# Editing a minibinder against a Mov34/MPN/PAD-1 family protein

The target is a Mov34/MPN/PAD-1 family protein from Gammaproteobacteria.

Target sequence: MSELVSTKDGNIFVRIEEDVIKVLEGHRQLTLNQPESGGILIGEYRGPHLNVIKVTTPNDGDIQSRFRFFRRSKQHQSIASKIWKESNETQTFIGDWHTHPEDHPRPSSIDITDWKRKLGNRKMVVIIQGRVSRWYGVWDGDKLIEARKERGFF

Starting binder: MLLKGVVIYVFAKESPDKFEIIAIVKIPKKEARKNPKIRGKVGKDYVTVPLRFFEKNKEEAFEEAKKIFEKLQLDYEQFLKAYSQ

Structure prediction before any mutation:
């Protein structure tokens, strides 16, 4: 089942495909020696809202350690470009994800600095996968807006 | 009949054995207070209500959506228009 996430002000909704959620959960840092993982999020804009459809994962060009994922591989961009063309220019790079080794993650100052550099002035989804829960945010092009999973549907 | 809300967005996903719809509706606070089943995020002037229809196929998902839209006195034609975008 997909997830629906909303910013605290209720103005931005993000839908996340079940298959994307499964990939993030498969990369949880469940042991002390497991390296930090990450990649990009791919999907579509729907007015002010976002639909996360696909995700990339680490490959040989990336750098992974217990406490740092550094996305270096050109393959992430190549995958995004291919999907963009194949989707008739509707699905594009719309965010970033990585893991934290704690149960209930929150962004560090390093995470925020990295996002400022990588995400530019575009609206983007950011996700941190912990061991138990996920932290969600929307980068509005300048600042980070915390979002939370919707639990009640009619 | 009077229509009580506005459909803002529809997300839909078809899979081989599943069809999912999420409809996001804004209902004026005074109208939402008249129906205790309407629950959502309370804003300044409206309540934002996410609806989910998750069924085996598209036909069943739309049948459930129509039933719920009628029950809540929401504009089903607006939902269809938003889906088609």
């Amino acid at each position: 089942m997909s997830e629906l996430v909303s910013t605290k002000d209720g103005n931005i909704f993000v839908r996340i495909e079940e298959d994307v959620i499964k990939v993030l959960e498969g990369h949880r840092q469940l042991t002390l020696n497991q390296p930090e993982s990450g990649g990009i999020l791919i999907g579509e804009y729907r007015g002010p809202h976002l639909n996360v459809i696909k995700v990339t994962t680490p490959n040989d060009g990336d750098i992974q350690s217990r406490f740092r994922f550094f996305r270096r591989s050109k393959q992430h961009q190549s995958i995004a470009s291919k999907i963009w063309k194949e989707s008739n220019e509707t699905q594009t790079f719309i965010g970033d994800w990585h893991t934290h080794p704690e149960d209930h993650p929150r962004p560090s100052s390093i995470d925020i600095t990295d996002w400022k550099r990588k995400l530019g002035n575009r609206k983007m989804v950011v996700i941190i996968q912990g061991r138990v829960s996920r932290w969600y945010g929307v980068w509005d092009g300048d600042k980070l807006i915390e979002a939370r999973k919707e639990r009640g549907f009619f | 009949m009077l229509l009580k809300g506005v459909v803002i967005y529809v997300f839909a996903k078809e899979s081989p054995d599943k069809f999912e719809i999420i409809a996001i509706v804004k209902i004026p606070k005074k109208e939402a207070r008249k129906n205790p089943k309407i629950r959502g995020k309370v804003g300044k002037d409206y309540v934002t209500v996410p609806l989910r229809f998750f069924e085996k196929n598209k036909e069943e998902a739309f049948e459930e959506a129509k039933k719920i839209f009628e029950k809540l006195q929401l504009d089903y034609e607006q939902f269809l228009k938003a889906y088609s975008q």

All the structures and binding changes described here are computational predictions, not experimental observations.

## Trial 1: Position 20

The variant with glutamine in place of the binder's Glu20 should bind the target far less tightly than the starting design, our first reference. From the second strand, Glu20 hydrogen-bonds to target Ser2 and forms a salt bridge with target Arg15. With glutamine, the complex cannot be modelled with confidence. The amide keeps roughly the same shape and can still hydrogen-bond, so the missing negative charge is the likely problem. Glu20 stays.

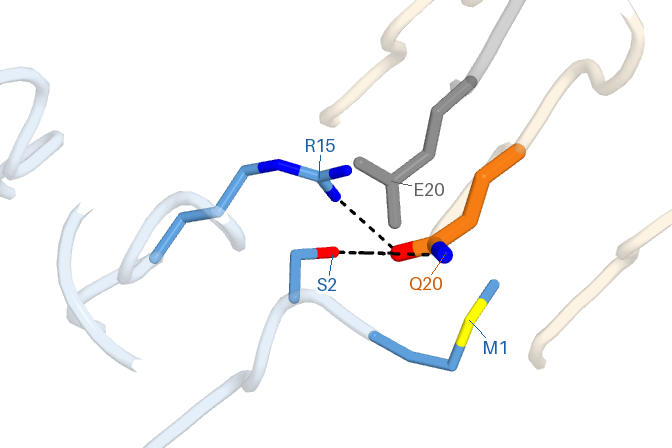
Glutamine in place of Glu20 beside target Met1, Ser2 and Arg15, with the old side chain gray, the new one orange and the target's residues blue. Dashes in these pictures mark polar contacts in a single prediction; the description keeps to bonds found in a majority of the models.

## Trial 2: Position 50

The binder is altered by putting leucine in place of Pro50, and its predicted grip on the target tightens. In the third strand, proline lies against target Leu4 and Phe153 and makes a backbone hydrogen bond with Phe154, the target's last residue. Leucine preserves all this and also reaches target Glu150, so its longer side chain probably fills this largely hydrophobic site better.

Elsewhere, binder Lys26 gains a hydrogen bond to the backbone of target Gly10, while binder Ile22, Lys37 and Lys41 lose their contacts with target Phe153, Phe154 and Thr7, respectively. The Leu50 design becomes the reference.

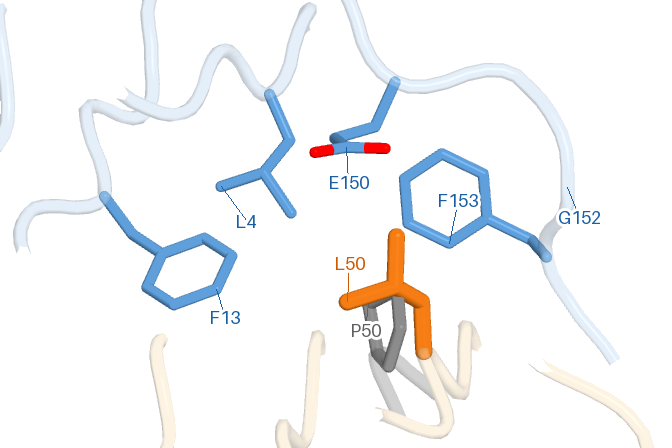
Leucine in place of Pro50, with target Leu4, Phe13, Glu150, Gly152 and Phe153.

## Trial 3: Position 20

The short version for tyrosine in place of Glu20 is that binding is predicted to be much worse. No reliable arrangement of the complex emerges, so there are no new contacts to inspect. Tyrosine offers a hydroxyl, and its ring can stack against arginine, but neither seems to replace a carboxylate beside target Ser2 and Arg15. The edit is dropped.

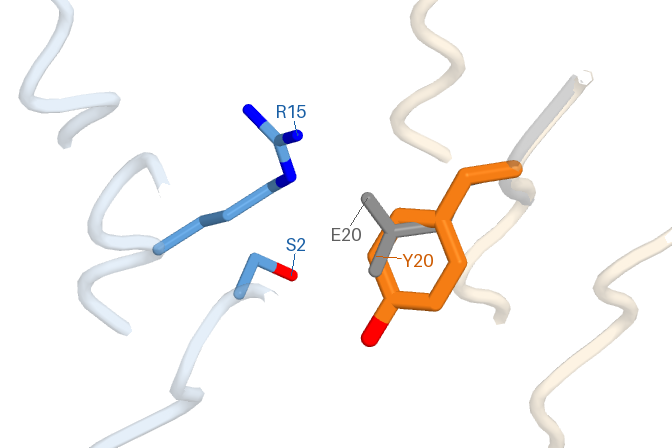
Tyrosine in place of Glu20, laid onto the earlier design's pose, with target Ser2 and Arg15.

## Trial 4: Position 20

Glycine in place of Glu20 probably leaves the binder holding the target far less tightly. Again the model cannot place the binder with confidence. Glycine has no side chain to offer target Ser2 or Arg15, and it may also destabilize the strand. An amide, an aromatic ring and no side chain at all now fare alike, which points to their shared lack of charge. We keep the glutamate.

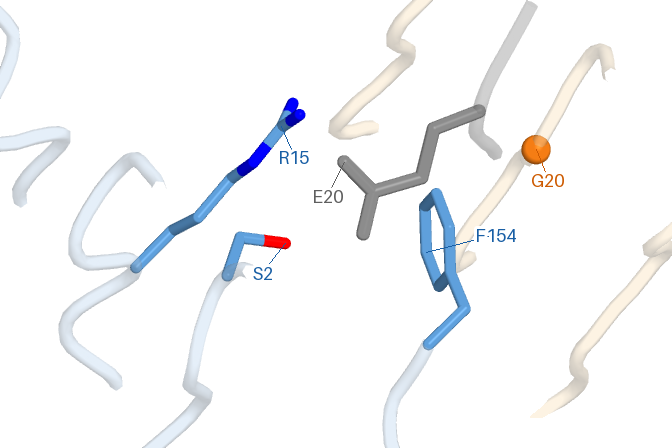
Glycine in place of Glu20, with target Ser2, Arg15 and Phe154.

## Trial 5: Positions 11 and 50

Checked in silico, histidine in place of Phe11 together with alanine in place of Leu50 looks like a downgrade. In the first strand, Phe11 rests against target Leu4, Arg15, Arg46 and Asn51. Histidine keeps both arginines and hydrogen-bonds to Asn51, but loses Leu4. Ala50 retains target Phe153 and the backbone bond to Phe154, while giving up Leu4 and Glu150.

Binder Tyr9 shifts from target Arg46 toward Leu4 and Phe13, and the binder's Lys26 and Lys41 lose their links to target Gly10 and Glu150. Thinner hydrophobic cover over Leu4 is a plausible cause, though the two edits cannot be separated. Neither is kept.

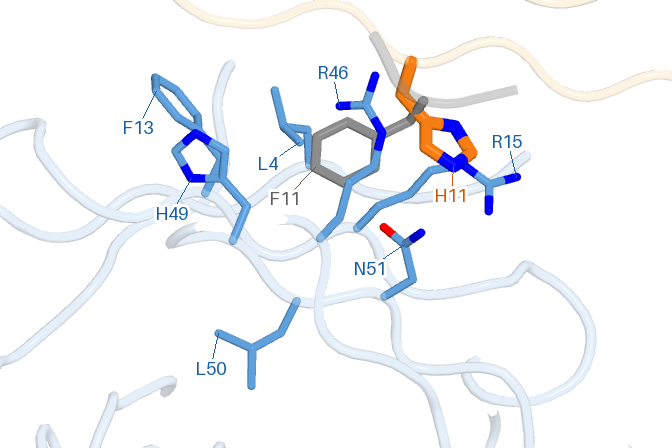
Histidine in place of Phe11, with target Leu4, Phe13, Arg15, Arg46, His49, Leu50 and Asn51.

## Trial 6: Position 24

The bottom line on phenylalanine in place of Ile24 is much poorer predicted binding. This second-strand isoleucine sits against target Phe13, and the variant yields no trustworthy complex. Two aromatic rings can pair well, but the larger, flatter side chain may simply not fit here. Ile24 stays.

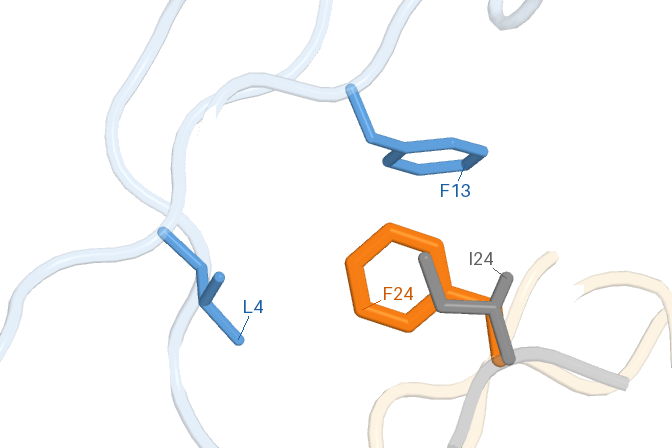
Phenylalanine in place of Ile24, with target Leu4 and Phe13.

## Trial 7: Position 52

The variant with glutamine in place of Arg52 should bind much more weakly than the reference. From the third strand, arginine lies against target Met1 and Phe153 and hydrogen-bonds to both the backbone and side chain of Ser2, linking the two ends of the target chain. Glutamine only grazes target Ser2 and Phe154.

Binder Leu50 also loses its backbone bond to Phe154, and binder Tyr9 and Lys26 let go of target Arg46 and Gly10. Arginine's reach and its hydrogen-bonding tip seem to steady the wider interface, so it stays.

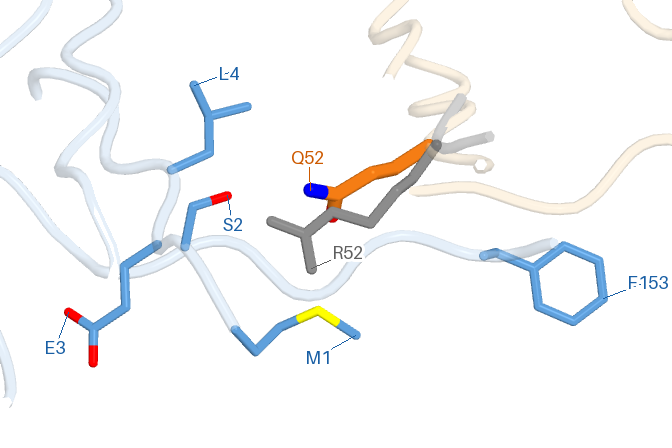
Glutamine in place of Arg52, with target Met1, Ser2, Glu3, Leu4 and Phe153.

## Trial 8: Positions 8 and 51

The binder now takes aspartate in place of Ile8 and phenylalanine in place of Leu51, and its grip is predicted to tighten. In the first strand, position 8 trades a nonpolar contact with target Phe13 for a hydrogen bond to target His49. In the third, Phe51 meets target Phe154 as leucine did, but with a broader, aromatic surface.

Binder Glu20 also gains a hydrogen bond to the backbone of target Ser2, and binder Arg52 a backbone-to-backbone bond with Phe154. Either edit, or both, could account for the gain. Both enter the reference.

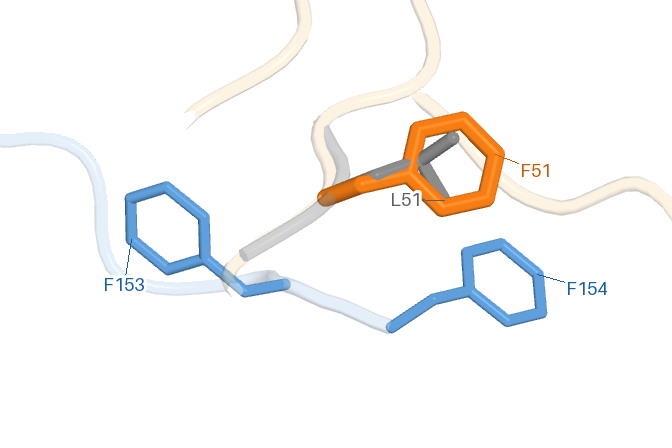
Phenylalanine in place of Leu51, with target Phe153 and Phe154.

## Trial 9: Position 50

In short, glutamate in place of Leu50 is likely to mean far worse binding. By now the leucine nestles among target Leu4, Phe13, Glu150 and Phe153, whereas the variant has no dependable modelled position on the target. A carboxylate here would have to shed water among hydrophobic groups and sit near the like charge of Glu150, both probably costly. Leu50 stays.

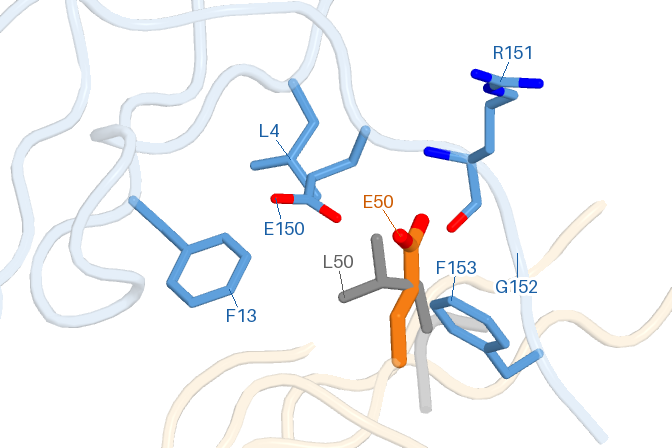
Glutamate in place of Leu50, with target Leu4, Phe13, Glu150, Arg151, Gly152 and Phe153.

## Trial 10: Position 68

Alanine in place of Ile68 probably leaves the binder holding the target about as tightly. This second-helix residue touches target Phe154 in the starting design, but has no persistent target contact in the reference, and neither does alanine. Binder Arg39, in a loop, picks up a contact with Phe154 without apparent benefit. The reference is unchanged.

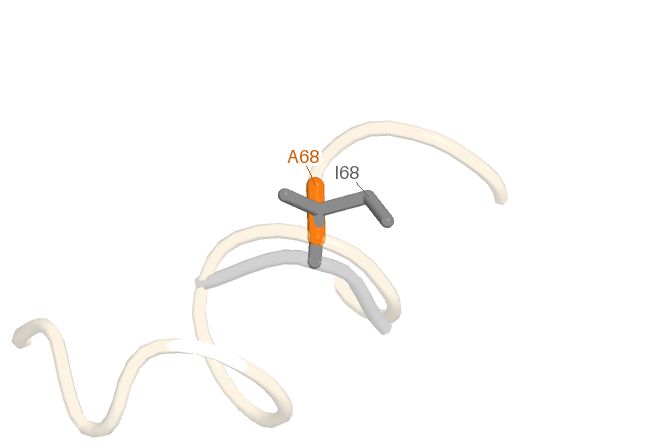
Alanine in place of Ile68, with no target residue close enough to be drawn.

## Trial 11: Position 12

Tested computationally, serine in place of Ala12 looks like an upgrade. The first-strand alanine only brushes target Arg15, and serine makes no lasting contact with the target. Binder Glu20 even loses its bond to the backbone of target Ser2. The contacts do not explain the improvement, but Ser12 is carried into the reference.

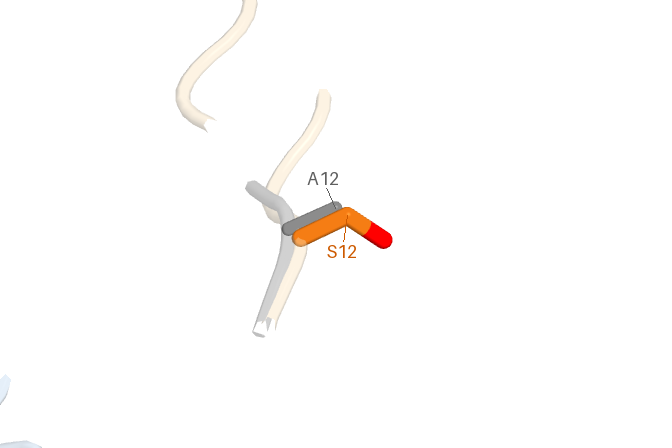
Serine in place of Ala12, with no target residue near enough to be shown.

## Trial 12: Position 48

The upshot of isoleucine in place of Thr48 is essentially unchanged predicted binding. In the third strand, threonine makes only glancing contact with target Phe13. Isoleucine settles against target Gly10, and binder Lys41 gains a hydrogen bond to target Ser6. These additions appear to be worth little, and Thr48 stays.

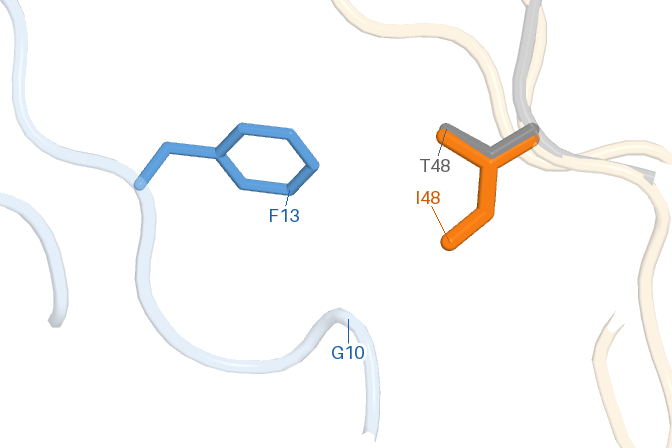
Isoleucine in place of Thr48, with target Gly10 and Phe13.

## Trial 13: Position 30

The variant with glutamate in place of Lys30 should bind about as well as the reference. Neither side chain engages the target consistently from this spot in the first helix, which probably explains why even a charge reversal is tolerated. The edit is not adopted.

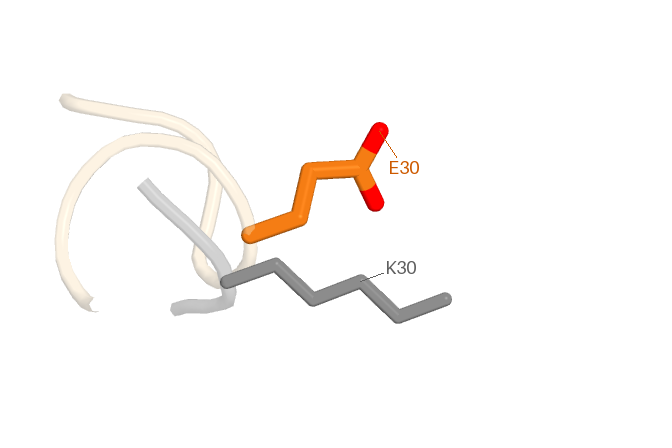
Glutamate in place of Lys30, with no target residue within drawing range.

## Trial 14: Positions 15 and 19

The binder receives lysine in place of Ser15 and valine in place of Phe19, and its predicted grip stays about as it was. Neither original residue, in the first and second strands respectively, has a stable target contact. Lys15 just reaches target Asp19, while Val19 remains out of contact. Binder Glu20 regains the backbone of target Ser2 and binder Ile68 touches target Phe154, to no evident advantage. Neither edit is kept.

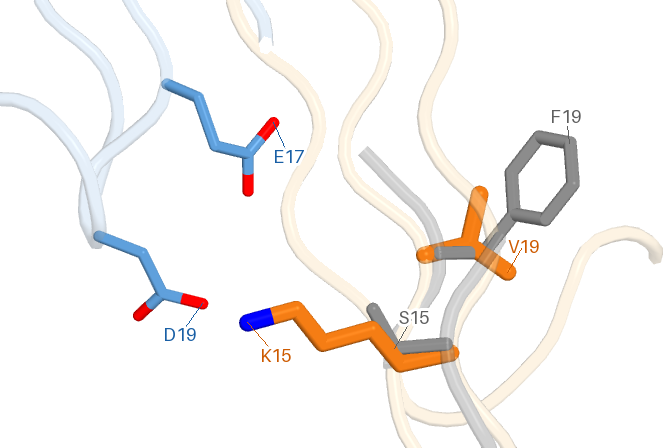
Lysine in place of Ser15 and valine in place of Phe19, with target Glu17 and Asp19.

## Trial 15: Positions 15 and 46

For lysine in place of Ser15 with isoleucine in place of Tyr46, the short answer is likely no change in binding. Position 46, in the third strand, has no regular target contact in either form. This time Lys15 makes a salt bridge with target Glu17, but binder Lys13 gives up its own bridge to that glutamate and lies against target Arg15 instead. One lysine seems merely to replace the other. The reference stands.

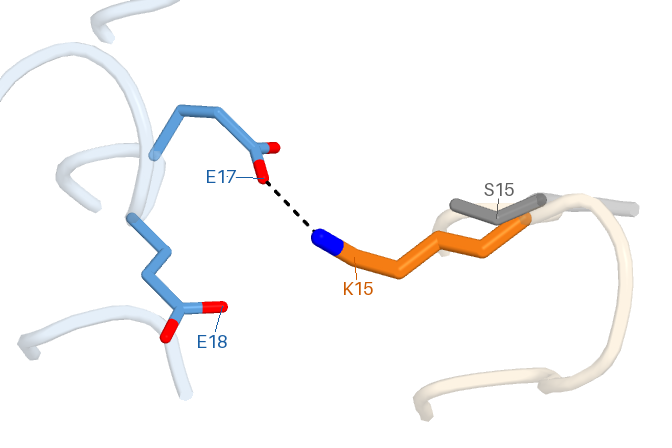
Lysine in place of Ser15, with target Glu17 and Glu18.

## Trial 16: Positions 14 and 51

Lysine in place of Glu14, with leucine in place of Phe51, probably leaves the binder holding the target less tightly. Position 14, in the first strand, makes no sustained target contact before or after, and both residues at 51 touch target Phe154, so the contacts alone do not explain the loss. A preference for the aromatic ring at 51 would fit this result and trial 8, but neither isolates it, and the charge reversal could act indirectly. Both edits are dropped.

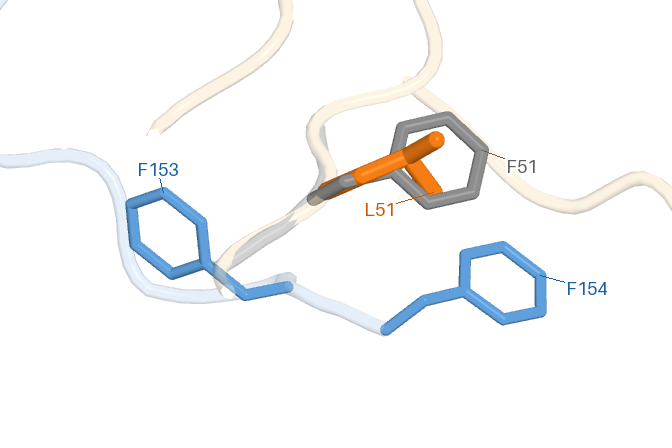
Leucine in place of Phe51, with target Phe153 and Phe154.

## Trial 17: Positions 50 and 52

In silico, tyrosine in place of Leu50 with leucine in place of Arg52 looks like a large downgrade. Tyr50 keeps target Leu4, Phe13 and Glu150, adds contact with Gly152, and hydrogen-bonds to the backbone of Arg151 and Gly152. However, it loses Phe153 and the backbone bond to Phe154. Leu52 only skims target Met1, abandoning arginine's contacts with Ser2, Phe153 and Phe154.

Binder Val49 and Leu72 also leave Phe154, and Lys26 releases target Gly10. New contacts from binder Lys18, Ile24 and Lys41 to target Glu18, His49 and Ser6, respectively, do not appear to compensate. Given trial 7, losing Arg52 could be explanation enough, so tyrosine cannot be judged on its own. Neither edit is kept.

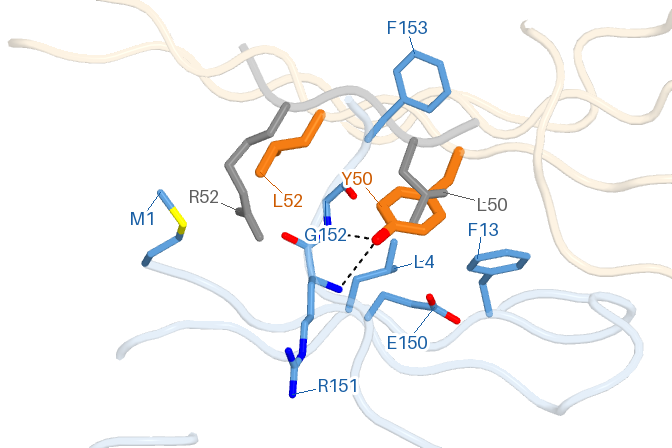
Tyrosine in place of Leu50 and leucine in place of Arg52, with target Met1, Leu4, Phe13, Glu150, Arg151, Gly152 and Phe153.

## The final design

The best design is the reference from trial 11, carrying Asp8, Ser12, Leu50 and Phe51. Its interface is modelled with confidence, and it is predicted to bind far better than the starting design.

Final binder: MLLKGVVDYVFSKESPDKFEIIAIVKIPKKEARKNPKIRGKVGKDYVTVLFRFFEKNKEEAFEEAKKIFEKLQLDYEQFLKAYSQ

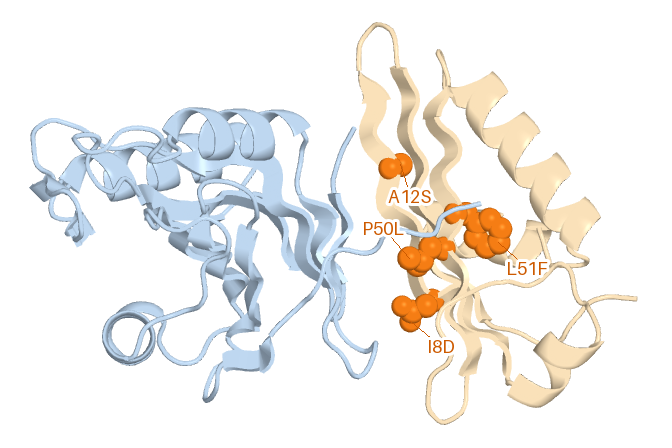
The whole final complex, with the target pale blue, the binder pale orange and the side chains that differ from the start as orange spheres.

## What this target wants from a binder

The predictions favor a binder that holds both ends of the target chain while covering the neighboring strands. The clearest preferences are for glutamate at binder position 20, pairing with target Arg15 and Ser2, and arginine at 52, spanning target Met1, Ser2, Phe153 and Phe154.

Over target Leu4, Phe13 and Phe153, they favor well-fitted aliphatic side chains, with leucine at binder position 50 and isoleucine at 24. Binder Phe11 and Ile22 add cover over Leu4, while Arg39, Val49, Phe51 and Leu72 surround target Phe154. Phe51 and Asp8, which hydrogen-bonds to target His49, are supported as a pair, and Ser12 is favored for reasons the contacts do not reveal. Binder Tyr9 rests on target Arg46 and His49, and binder Lys13, Lys26 and Lys41 make polar links to target Glu17, Gly10 and Glu150, though none of these binder residues is edited directly.

The predictions argue against removing the charge at binder position 20, shortening Arg52, burying an acid at 50 or putting a bulky ring at 24. The edits tried at 15, 19, 30, 46, 48 and 68 make little predicted difference, even when they add a contact.